How does a helical binder grip a surface made largely of small and hydrophobic side chains, dotted with polar and charged ones? That is the problem posed by this mostly helical site on a flavin reductase from Micromonospora.

Target sequence: MPKPSPHPDQPRPLAQPGRPAVTTHHPIKPDWTCGGCAGEWPCQTRRRELRAEYDRAPVSLALYLAAQLVDAAQDLAHVPAGHLHYRFLGGTR

The starting binder has 80 residues and meets the site with helices 1 and 4.

Starting sequence: MKAEELEEEVDKIIWIFLEQKGKDLPTALRIMREEVEKSGAPKELLELIDRWIKEQKKDWKEFLEDLAEIARKKEEEEEQ

Every structure here, and every verdict on binding, comes from computation rather than measurement. Changes always refer to the binder, and the starting design is the first running best.

## Step 1: position 15

Problem: Is a gain, a loss or neither predicted from W to N at position 15?

Solution: A large predicted loss. In helix 1, W15 packs against target G82 and H85 and hydrogen bonds to H85. Asparagine holds no steady contact, and binder D11 also loses its bond to H85. Glycine leaves room that probably takes a broad ring to fill.

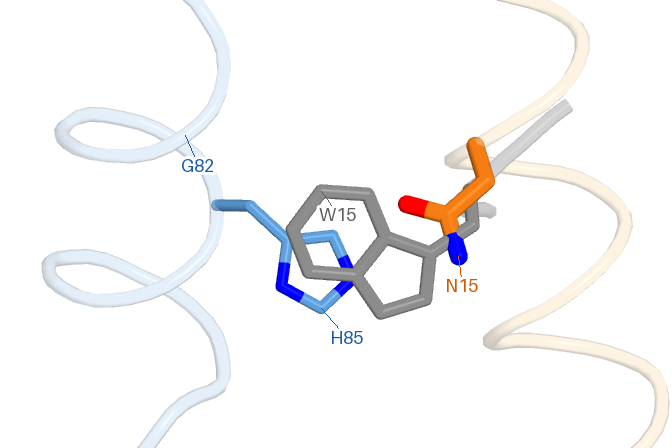
W to N at position 15 beside target G82 and H85, with the old side chain gray, the new one orange and target residues blue. The close-ups each come from a single predicted structure, whose polar contacts are dashed; the text goes by what most predictions agree on, which may be fewer bonds.

## Step 2: positions 15 and 75

Problem: How does predicted affinity compare with the running best after W to T at position 15 and E to F at position 75?

Solution: It falls far short. In helix 4, E75 hydrogen bonds to target S60 and the backbone of V59 and S60, which phenylalanine's ring cannot do. Neither new residue holds a steady contact, and the binder shifts. Either change could be responsible.

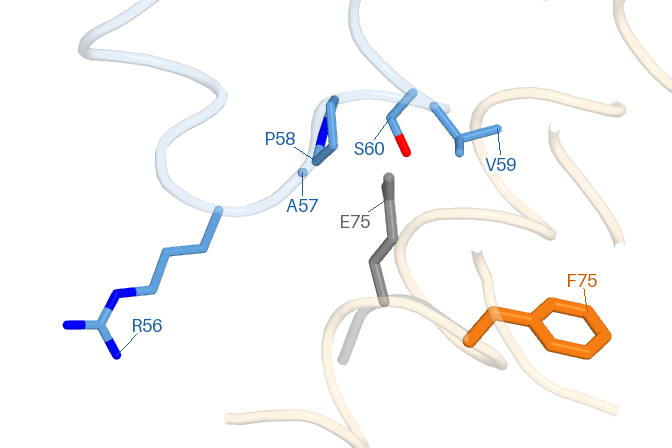
E to F at position 75, with target R56 through S60.

## Step 3: position 64

Problem: Is the binder predicted to be worse after L to G at position 64?

Solution: Yes, much worse. L64 in helix 4 rests on target A66, whereas glycine only grazes target A67. The binder shifts, and its F17 leaves target L69 and A73. Glycine removes packing and may also loosen the helix.

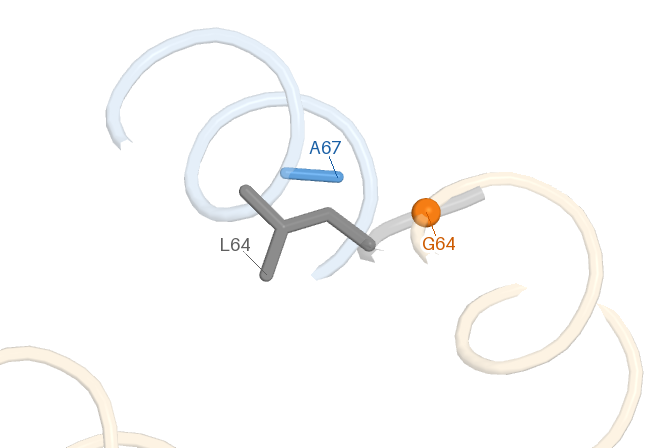
L to G at position 64 near target A67, with the old binder overlaid on the new pose.

## Step 4: positions 17 and 20

Problem: Does a variant with F to W at position 17 and Q to N at position 20 at least match the running best in predicted binding?

Solution: No, it falls far short. Tryptophan touches target L69, V70 and A73, just as phenylalanine does, and position 20 has no steady contact before or after. The contacts do not explain this result.

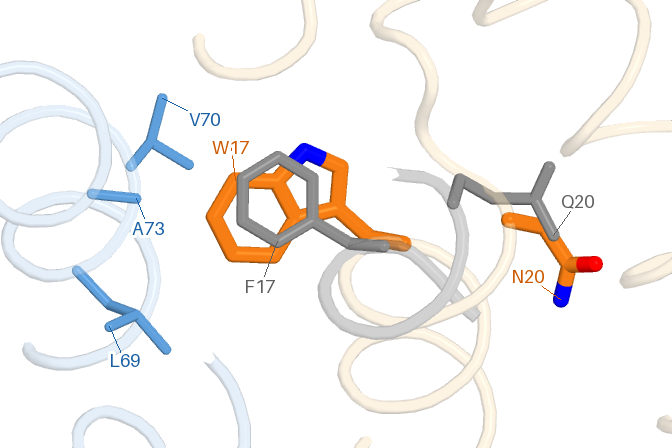
F to W at position 17 and Q to N at position 20, with target L69, V70 and A73.

## Step 5: position 75

Problem: True or false: E to R at position 75 costs predicted binding.

Solution: True, a great deal. The variant cannot be placed reliably, so its contacts are unknown. Glutamate likely suits this spot because it accepts hydrogen bonds at the start of a target helix, while arginine is a positively charged donor.

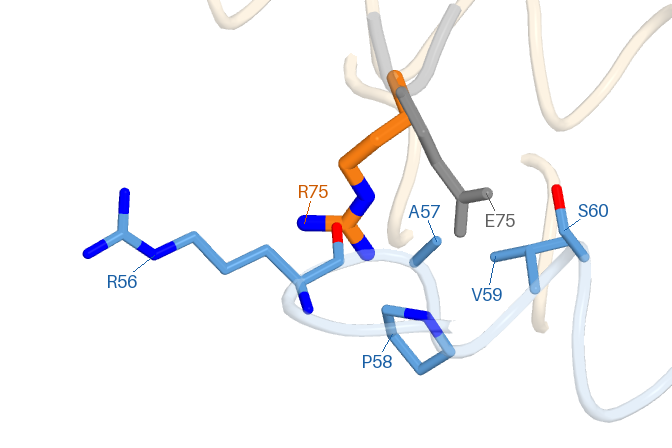
E to R at position 75, overlaid on the earlier pose beside target R56 through S60.

## Step 6: positions 75 and 79

Problem: Gain, loss or neither in modelled binding from E to A at position 75 and E to Q at position 79?

Solution: A loss. Alanine gives up the hydrogen bonds to target V59 and S60, and E79's packing against target R56 fades to a brush with glutamine. The lost bonds plausibly matter, though the two changes are not separated.

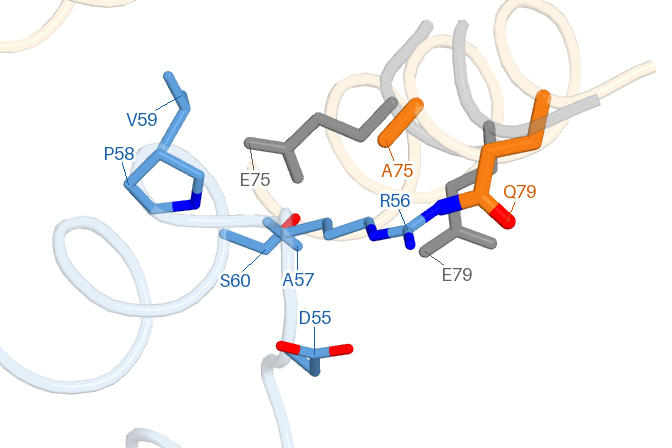
E to A at position 75 and E to Q at position 79, with target D55 through S60.

## Step 7: position 17

Problem: Where does F to V at position 17 leave predicted affinity relative to the running best?

Solution: Far below it. F17 spans target L69, V70 and A73, but valine reaches only V70. The binder shifts and its W15 loses the bond to target H85. Valine seems too short for this patch.

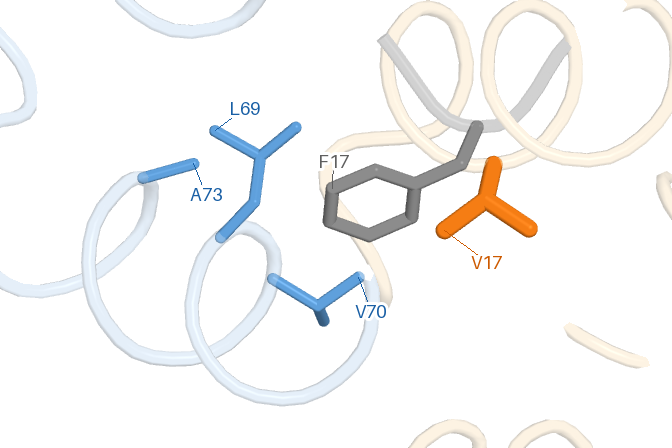
F to V at position 17, with target L69, V70 and A73.

## Step 8: positions 3 and 11

Problem: Is binding expected to be weaker after A to N at position 3 and D to N at position 11?

Solution: Yes, it is predicted to weaken. Position 3 only grazes target V59 either way. D11 hydrogen bonds to target H85, while neutral N11 merely brushes target R93. That missing bond is the likelier cause, but it is not tested alone.

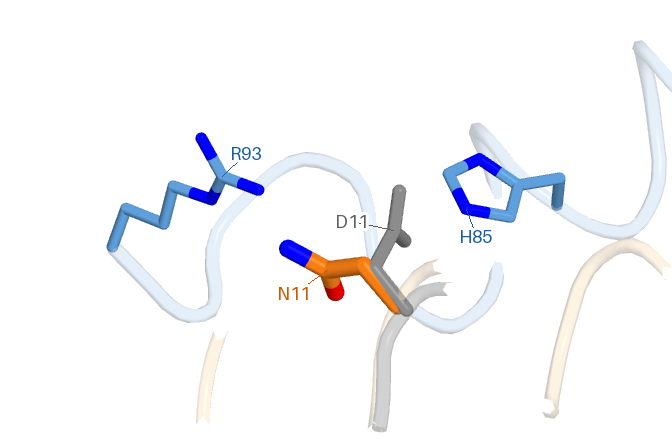
D to N at position 11, with target H85 and R93.

## Step 9: position 14

Problem: Does I to A at position 14 give predicted binding at least as good as the running best?

Solution: No, it falls short. I14 in helix 1 packs against target A66 and L89. Alanine only skims target L69, H85 and L89, probably leaving a hydrophobic gap.

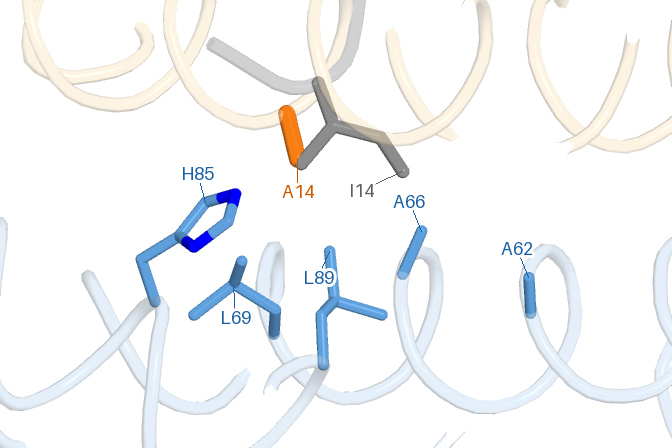
I to A at position 14, with target A62, A66, L69, H85 and L89.

## Step 10: position 18

Problem: True or false: L to I at position 18 gives up predicted binding.

Solution: True, by a wide margin. Leucine touches target L69 and H85; isoleucine trades L69 for target A81. Binder D11 and W15 both lose their bonds to H85. The side chains are equal in size, so branching nearer the backbone may spoil the fit.

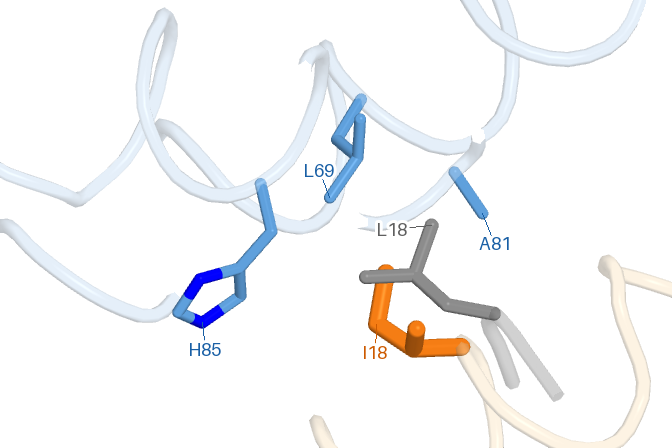
L to I at position 18, with target L69, A81 and H85.

## Step 11: position 64

Problem: Is a gain, a loss or neither expected from L to N at position 64?

Solution: A large predicted loss. Asparagine swaps packing on target A66 for a hydrogen bond to the backbone of target L63, and binder F17 loses target L69 and A73. The bond apparently cannot replace hydrophobic packing.

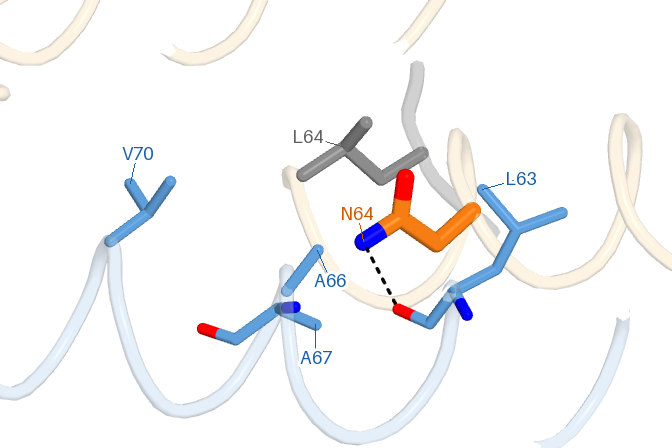
L to N at position 64, with target L63, A66, A67 and V70.

## Step 12: position 64

Problem: How does L to Q at position 64 compare with the running best in modelled affinity?

Solution: It falls far short. Glutamine packs against target A67 instead of A66, and binder F17 again loses the same two partners. All three replacements suggest that leucine helps seat the neighbouring interface.

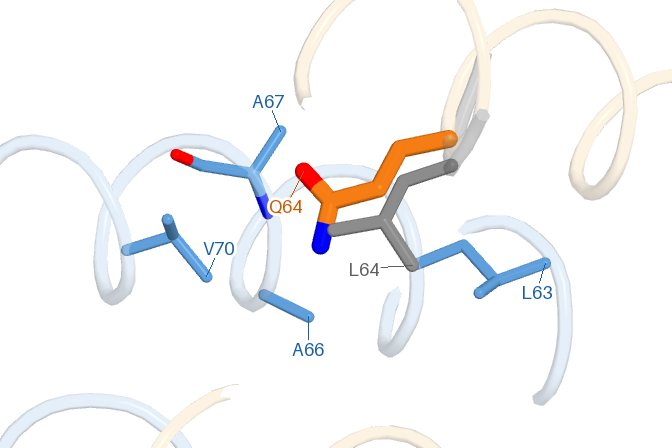
L to Q at position 64, with target L63, A66, A67 and V70.

## Step 13: position 3

Problem: Is the binder predicted to be worse after A to L at position 3?

Solution: No, it is predicted to bind better, and becomes the running best. Alanine only grazes target V59, while leucine packs against both P58 and V59, and binder V10 now reaches V59 too. Covering more of this hydrophobic edge likely helps.

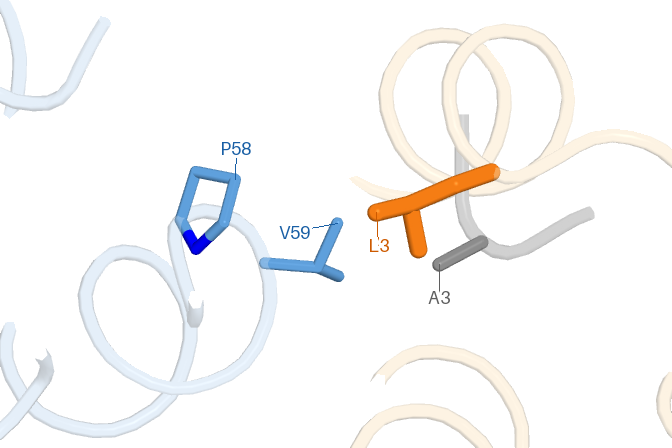
A to L at position 3, with target P58 and V59.

## Step 14: position 14

Problem: With L3 in place, does V instead of I at position 14 at least match the running best in predicted binding?

Solution: No, it falls short. Valine keeps target L89 but loses A66, and binder V10 slips off target V59. As with alanine, the smaller side chain appears to underfill the space.

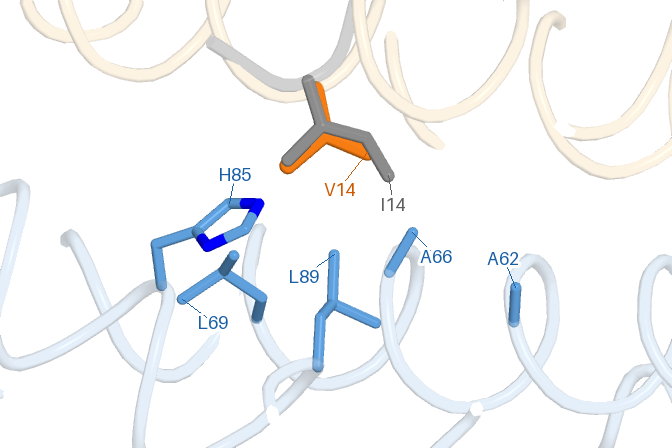
I to V at position 14, with target A62, A66, L69, H85 and L89.

## Step 15: positions 6 and 18

Problem: True or false: L to A at position 6 with L to V at position 18 costs predicted binding.

Solution: True, heavily. L6 covers target V59, and L18 covers target L69 and H85. Shortening both may remove support at two ends of helix 1, but no dependable pose emerges, and neither change can be singled out.

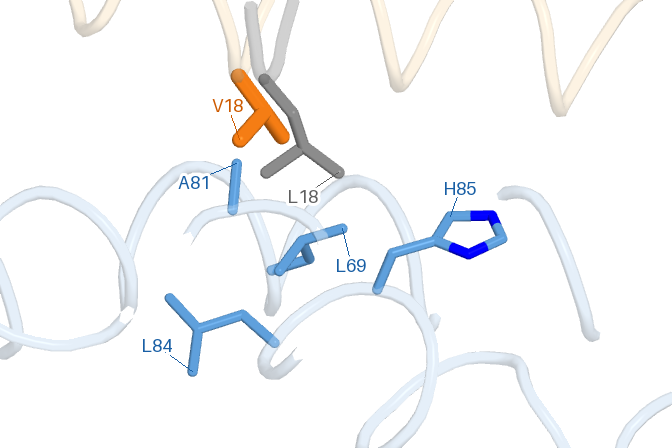
L to V at position 18, with target L69, A81, L84 and H85.

## Step 16: positions 1 and 7

Problem: Gain, loss or neither in computed binding from M to S at position 1 and E to Y at position 7?

Solution: A gain, and both changes are kept. Position 1 has no steady contact either way. E7 touches only target V59, whereas tyrosine packs against V59, A62, T92 and R93 and hydrogen bonds to T92. Binder E8 gains a salt bridge to R93, though binder L3 leaves V59. The ring and hydroxyl probably explain the gain, but tyrosine is not tested alone.

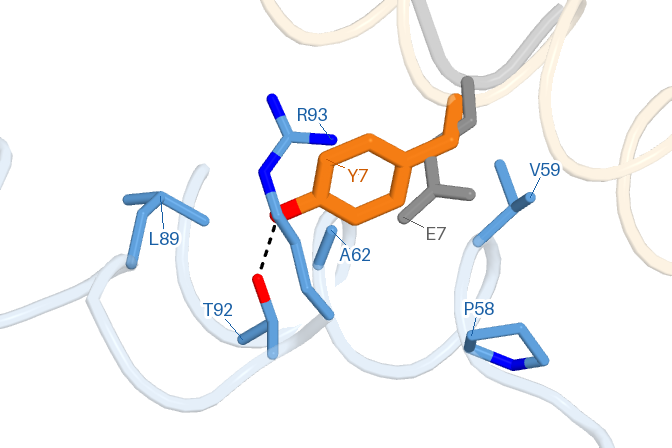
E to Y at position 7, with target V59, A62, T92 and R93.

## What the target asks of a binder

The best design carries S1, L3 and Y7, and its predicted binding is far better than the starting design's.

Final sequence: SKLEELYEEVDKIIWIFLEQKGKDLPTALRIMREEVEKSGAPKELLELIDRWIKEQKKDWKEFLEDLAEIARKKEEEEEQ

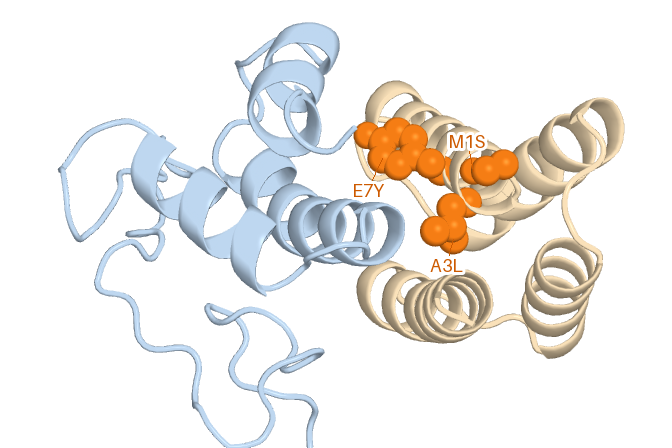
The final complex, with the target pale blue, the binder pale orange and side chains that differ from the start as orange spheres.

The predictions favor a closely fitted hydrophobic core: binder I14 against target A66 and L89, F17 across L69, V70 and A73, L18 on L69 and H85, and L64 on A66. Around it, they favor binder W15 over target G82 and H85, and E75 accepting hydrogen bonds at V59 and S60. Near target V59, they favor leucine at position 3. With less direct evidence, they favor tyrosine at position 7 and aspartate at position 11, bonded to target T92 and H85 respectively.

They argue against smaller side chains at binder positions 14, 15 and 17, branching near the backbone at 18, glycine or an amide at 64, and a positive charge at 75.